# Nanobody design against the strand face of a Nocardioides hotdog fold thioesterase

This site on the hotdog fold thioesterase from Nocardioides posed a problem of mixed chemistry. Its β-strands placed valine, isoleucine and alanine among acidic and basic side chains, so a binder had to cover nonpolar patches while accommodating the charges beside them. All structures and binding outcomes here were predicted by a structure model, and none was measured experimentally.

Target sequence: MTSQSSAPVDNYAKHLGVSIVQHGGGHAESFVTVTSDHLNPHGTTHGAFLFSVSGIALAAAANNETHSGVISHVAIDYLRPVREGDELRAEAKVDVRLPKEDIYVVKVCRGDEVVARATGRGNRRERA

Starting nanobody (VHH): QVQLAESGGGLVQAGGSLRLSCAASGRTSNLFSMGWFRQAPGKERDFVAGIQLIEGNTYYADSVKGRFTITRDNYKNTLYLQMDSLKPEDTAVYYCKGSEYDEDNGYFADVWGQGTLVTVSS

Here is the predicted structure of the unmutated complex.
């Protein structure tokens, strides 16, 4: 069994109501249903929340049984409005492995629709 | 979905230059990244250069750093690889790659061009 249950608790994800699935191999997902606590003053989902959902998936992808990784850069595009009640899935996956860092792609989906996209970089360290 | 078509390969003397092009068509809004890979006979396909489509940041394999430059023309949806100071070791079929979301299953998928041959003679 992968070490999902043995991984440190992501207290920020817990605070936000975001659940995590680590697939290993530089691949992870995060899931959340948008609540009123995630909204901006105009009643749509806060961009910072979408960034957080993306970042949680990135961090989970960068840490696996053979590597630990610290995300050092994220860029995000917000593509569609997101509303309370929307069920979101973020997927982060390693796109390119470089000697000391990995490059990730991320999408945040509502069903089949991509509502945000991101790119990340993580400094990779081997686990002892 | 997205289609990629490479061009610009050919025969060149060592020390020479070539520019490869990769035209992207179809639902190009589905692309998250693009890059170039190459495959020499009998070898695995190796990373050459890539570009993040959000910020335009570029990254390179050590073997080509300082000699190759990747750029993108957003208006034409075209990726370029300028290859300078070519060496016989650069001889390979060069492939354009995109990372896209697959609308049918909602996960990331790779899309590849057909390849373009670069031959560097000594």
């Amino acid at each position: 069994m992968t070490s999902q249950s043995s991984a440190p608790v992501d207290n920020y994800a817990k605070h936000l109501g975001v659940s995590i699935v680590q697939h290993g191999g530089g691949h992870a997902e995060s899931f959340v249903t948008v609540t009123s606590d995630h909204l901006n003053p105009h009643g749509t989902t806060h961009g910072a929340f979408l960034f957080s959902v993306s970042g949680i998936a990135l961090a989970a992808a960068a840490n696996n049984e053979t590597h630990s990784g610290v995300i050092s850069h994220v860029a995000i595009d917000y593509l569609r409005p997101v509303r309370e009640g929307d069920e979101l899935r973020a997927e982060a996956k390693v796109d390119v492995r470089l000697p000391k860092e990995d490059i990730y792609v991320v999408k945040v989906c509502r069903g089949d629709e991509v509502v945000a996209r991101a790119t990340g970089r993580g400094n990779r360290r081997e686990r002892a | 979905q997205v289609q990629l078509a490479e061009s610009g390969g050919g025969l060149v003397q060592a020390g020479g230059s070539l520019r490869l092009s990769c035209a992207a068509s179809g639902r190009t809004s589905n692309l998250f990244s693009m890059g170039w890979f190459r495959q020499a006979p009998g070898k695995e396909r190796d990373f050459v250069a890539g570009i993040q489509l959000i910020e335009g940041n570029t990254y390179y394999a050590d073997s080509v750093k300082g000699r190759f430059t990747i750029t993108r023309d957003n208006y034409k949806n075209t990726l370029y690889l300028q290859m300078d100071s070519l060496k016989p070791e650069d001889t390979a079929v060069y492939y354009c790659k995109g990372s896209e979301y697959d609308e049918d299953n909602g996960y990331f998928a790779d899309v590849w061009g057909q390849g373009t041959l670069v031959t560097v003679s000594s």

Residues are numbered sequentially along each chain, without an antibody scheme. Each candidate carried mutations in the binder and was compared with the template, the best design up to that point.

## CDR1 and CDR3 aromatics and the edge of CDR2

The first candidate was F32Y+Y107W. Binder Phe32 in CDR1 had rested on target Val105, Lys107 and Arg117, and binder Tyr107 in CDR3 on target Glu91. The modelled interface deteriorated sharply, and the starting design remained the template. No reliable bound arrangement emerged. Either enlarged side chain may have fitted poorly, but their effects could not be separated.

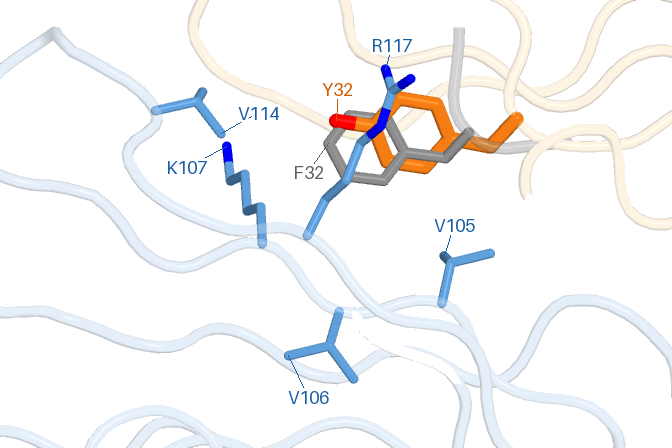
F32Y near target Val105, Lys107 and Arg117, with the old side chain in gray, the new one in orange and target residues in blue. Throughout, dashed lines are the polar contacts of just the one model drawn; a bond that most other predictions lack is treated as absent in the text.

N57I changed a CDR2 asparagine that only grazed target His73 and Arg121. Predicted affinity was higher, and this candidate became the template. Ile57 touched the same residues just as lightly. Elsewhere, binder Tyr107 gained packing and a hydrogen bond with target Glu29, and binder Asp110 no longer sat close to the like charge of target Asp95. The benefit may have come from a small shift of the whole binder, since the local contacts did not explain it.

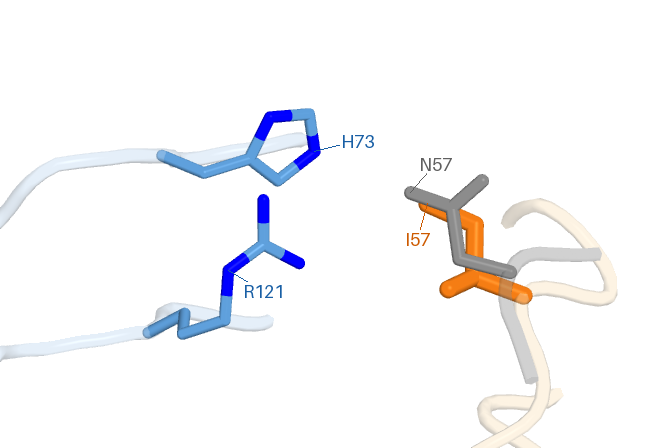
N57I beside target His73 and Arg121.

L31R+Y107R introduced two arginines. Binder Leu31 had brushed target Arg117, while binder Tyr107 had lain against target His27, Glu29 and Glu91, hydrogen bonding to Glu29. The predicted effect was strongly negative. The nanobody could not be placed with confidence. Repulsion from target Arg117 and loss of the tyrosine ring were both plausible causes.

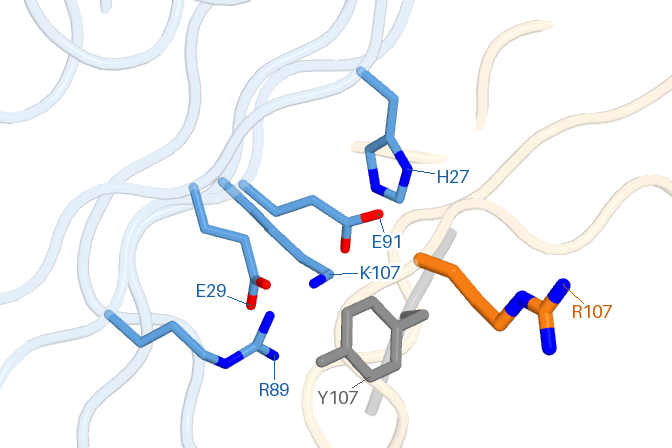
Y107R, laid onto the template's pose, near target His27, Glu29 and Glu91.

## CDR1 and CDR3 over the central strands

In S33I+F108Y, binder Ser33 had hydrogen bonded to target Asp95. Binder Phe108 had nestled among target Glu91, Lys93, Val105, Val106 and Lys107, with a backbone hydrogen bond to Glu91. The pair was expected to hurt badly. With no dependable complex to inspect, the cause could have been the hydroxyl removed at position 33, the one added in the close surroundings of position 108, or both.

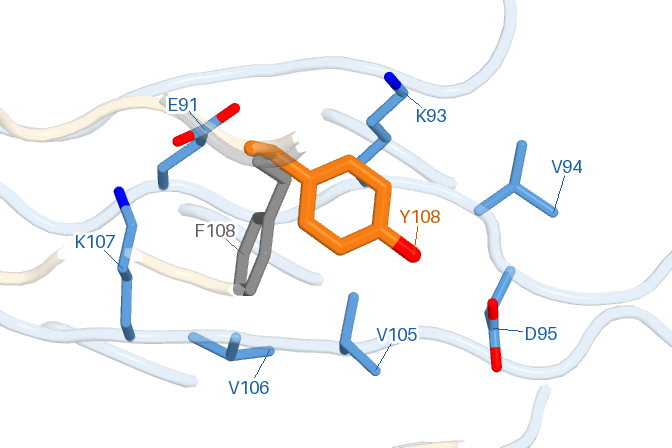
F108Y, superimposed on the template's pose, among target Glu91, Lys93, Asp95, Val105 and Lys107.

F32Y was then made alone, on the ring that covered target Val105, Lys107 and Arg117. Predicted affinity was much lower. The model found no convincing placement, which suggested that this spot had no room or no suitable partner for an added hydroxyl. This mutation could have accounted for the first candidate's result, leaving the effect of Y107W unknown.

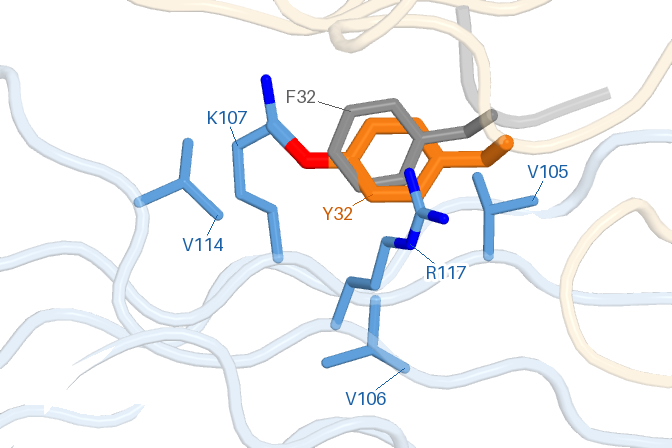
F32Y with target Val105, Val106, Lys107, Val114 and Arg117.

E55L+F108K replaced binder Glu55, which had hydrogen bonded to target His73 and touched Ala75, together with the binder's Phe108 ring between target Lys93 and Lys107. The modelled interface deteriorated severely, leaving no trustworthy pose. A lysine between two lysines was probably repelled, although the leucine's inability to hydrogen bond through its side chain may also have counted.

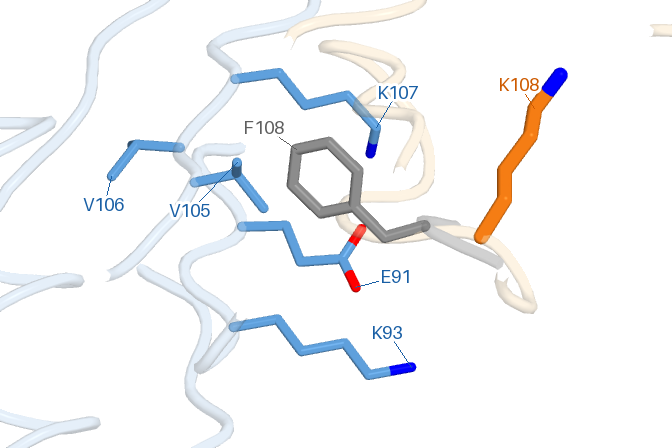
F108K, laid onto the template's pose, near target Glu91, Lys93, Val105 and Lys107.

N30S altered a CDR1 asparagine that had no persistent contact with the target. Its predicted effect was strongly negative, and the binding position became uncertain. The contacts offered no explanation, though Asn30 may have helped to shape the loop.

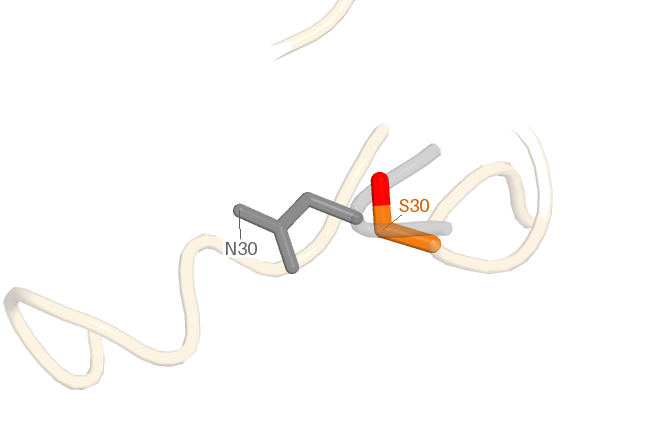
N30S, with no target residue near enough to be drawn.

## Around target Lys107 and Asp95

M34L+Y101D paired a mutation at binder Met34, which made no lasting target contact, with one at binder Tyr101, which had leaned on target Lys107 and Val114 and hydrogen bonded to the backbone of Asp112. The modelled interface improved greatly, and both mutations joined N57I in the template. Leu34 likewise made no lasting contact, while Asp101 lay against target Lys107 and formed a salt bridge with it. That charge pair was a plausible source of the gain, but an internal effect of Leu34 could not be excluded.

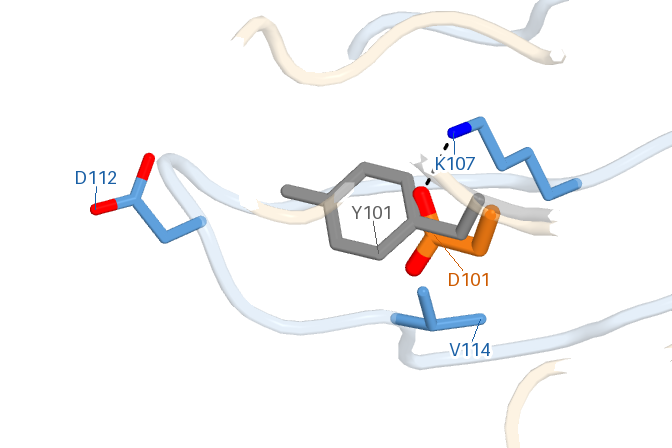
Y101D beside target Lys107, Asp112 and Val114.

D101A+F108H changed that salt-bridging aspartate and the binder phenylalanine seated on target Val105 and its neighbours. Predicted affinity was far lower, and no well-defined complex formed in the model. Alanine could not pair with a charge, and histidine offered a smaller, more polar ring, so either might have been responsible.

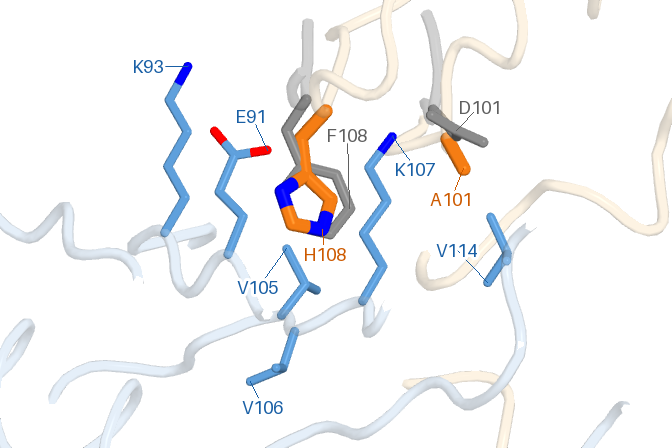
D101A+F108H near target Glu91, Lys93, Val105, Lys107 and Val114.

F32L+Y107L exchanged two binder rings for leucines. Phe32 had covered target Val105, Lys107 and Arg117, and Tyr107 had covered target His27, Glu29 and Glu91. This combination was expected to hurt considerably. Leu32 no longer reached target Lys107, and Leu107 gave up the tyrosine's packing, making only a backbone hydrogen bond to that lysine.

Other contacts moved too. Binder Ser29 and Asp101 picked up target Arg117, binder Ile54 traded target Thr119 for Asp77, and binder Phe108 lost its backbone bond to target Glu91. The leucines probably covered too little surface to hold the earlier arrangement, though neither was tested alone.

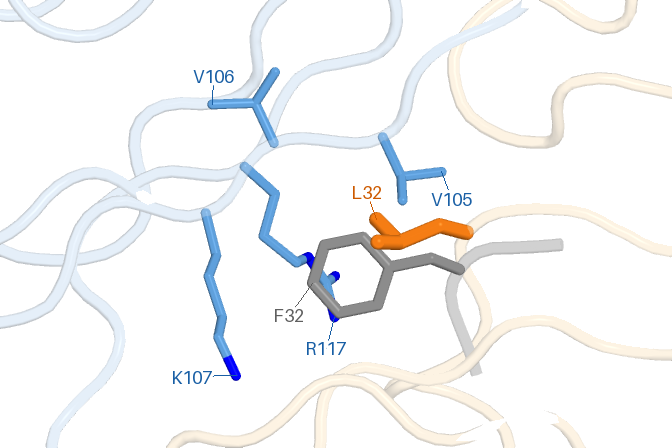
F32L against target Val105, Lys107 and Arg117.

S99K replaced a CDR3 serine that had hydrogen bonded to target Asp95. The predicted effect was positive, and the mutation was carried into the template. Lys99 lost the hydrogen bond but lay along target Asp95 and Val105. Its longer chain probably filled space at the interface, and the nearby acid may have suited its charge, although no salt bridge was seen.

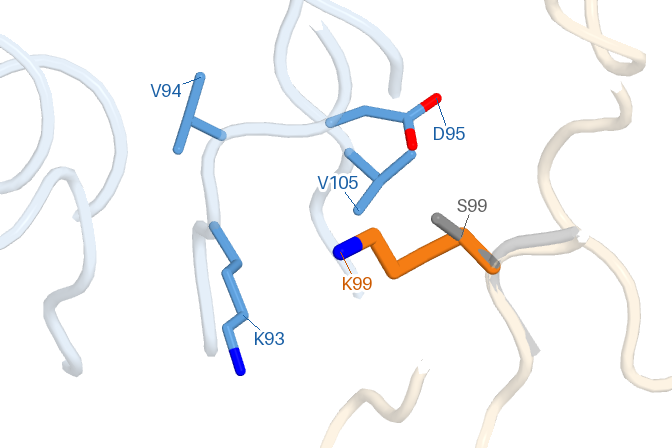
S99K near target Lys93, Asp95 and Val105.

## The CDR2 face and the CDR3 loop

I54K changed a CDR2 isoleucine that had sat on target Arg117, Ala118 and Thr119. The modelled interface deteriorated markedly. Lys54 touched target Asp77 and Arg117 but left Ala118 and Thr119, and binder Glu55 lost its hydrogen bond to target His73. Reaching an acid apparently did not make up for losing compact nonpolar packing and placing a positive charge beside an arginine.

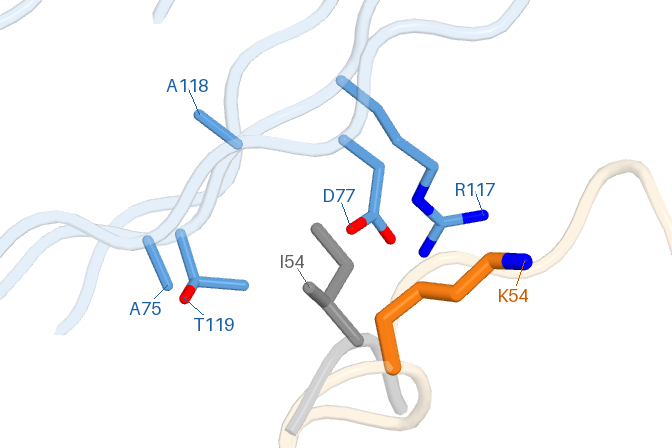
I54K among target Asp77, Arg117, Ala118 and Thr119.

F108L put an aliphatic side chain where the binder's ring had met target Glu91, Lys93, Val105, Val106 and Lys107. Predicted affinity was lower. Leu108 kept most of those contacts and added a backbone hydrogen bond to target Lys93, but it lost Val106, and binder Ile54 came away from target Thr119. Leucine seemed to supply suitable chemistry while filling the space less completely.

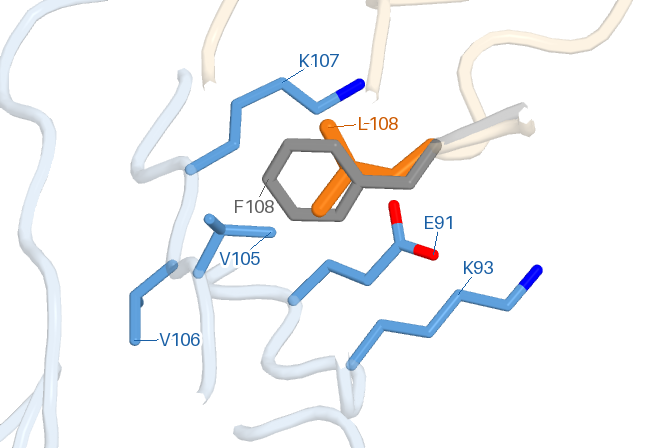
F108L with target Glu91, Lys93, Val105, Val106 and Lys107.

D101R reversed the charge of the binder aspartate paired with target Lys107. It was expected to hurt greatly. The model gave no reliable docking, consistent with an attraction turning into a repulsion. This supported a role for the acid at position 101, without establishing how much M34L had contributed earlier.

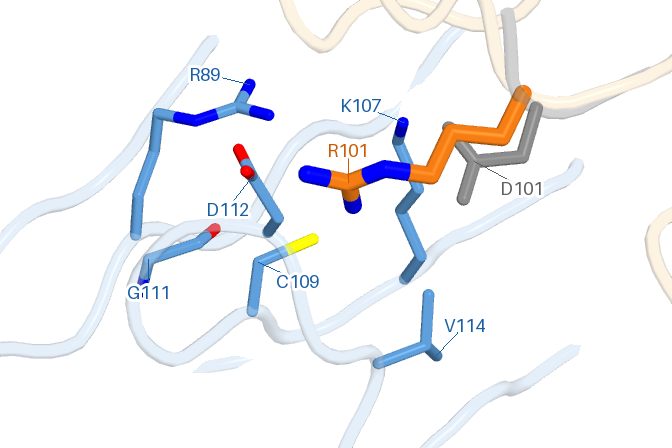
D101R, overlaid on the template's pose, near target Arg89, Lys107, Asp112 and Val114.

Y59G removed a CDR2 side chain that had spanned target Val96, Leu98 and Ile103. The predicted effect was large and negative. Gly59 kept only a glancing contact with target Leu98. Binder Gln52 lost its hydrogen bond to target Thr119, binder Lys97 lost its bond to the backbone of target Asp95, and binder Lys99 left target Val105. The tyrosine probably both covered a hydrophobic patch and steadied the surrounding contacts.

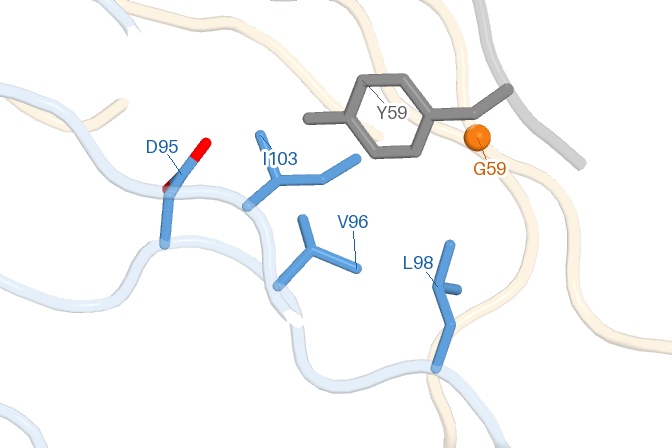
Y59G beside target Val96, Leu98 and Ile103.

## The whole interface

The best design carried M34L+N57I+S99K+Y101D. Its interface was modelled with confidence, and its predicted affinity was much higher than that of the starting nanobody.

Final sequence: QVQLAESGGGLVQAGGSLRLSCAASGRTSNLFSLGWFRQAPGKERDFVAGIQLIEGITYYADSVKGRFTITRDNYKNTLYLQMDSLKPEDTAVYYCKGKEDDEDNGYFADVWGQGTLVTVSS

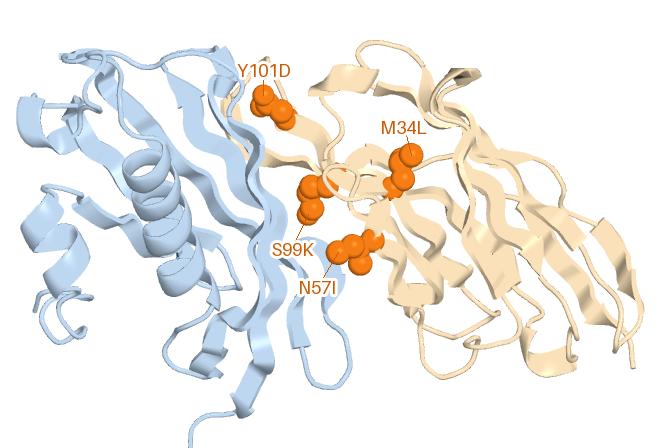
The final complex, with the target in pale blue, the binder in pale orange and the side chains of M34L+N57I+S99K+Y101D as orange spheres.

The predictions favored a binder that laid nonpolar side chains across the strands. Phenylalanines at positions 32 and 108 met the area around target Val105, tyrosine at 59 covered target Val96, Leu98 and Ile103, and isoleucine at 54 rested on target Arg117 to Thr119. Tyrosine at 107 covered target His27, Glu29 and Glu91, although it was only ever changed alongside another position.

Around this packing, the predictions favored complementary side chains: an acid at 101 facing target Lys107, and a lysine at 99 beside target Asp95. Binder Ser33, Gln52 and Lys97 also made polar bonds to that aspartate, and binder Glu55 to target His73. Binder Asn30 and Ile57 were preferred for reasons their own contacts did not reveal.

The changes the predictions argued against were a hydroxyl on the ring at 32, a positive charge at 54 or 101, a smaller side chain at 108, and removal of the ring at 59.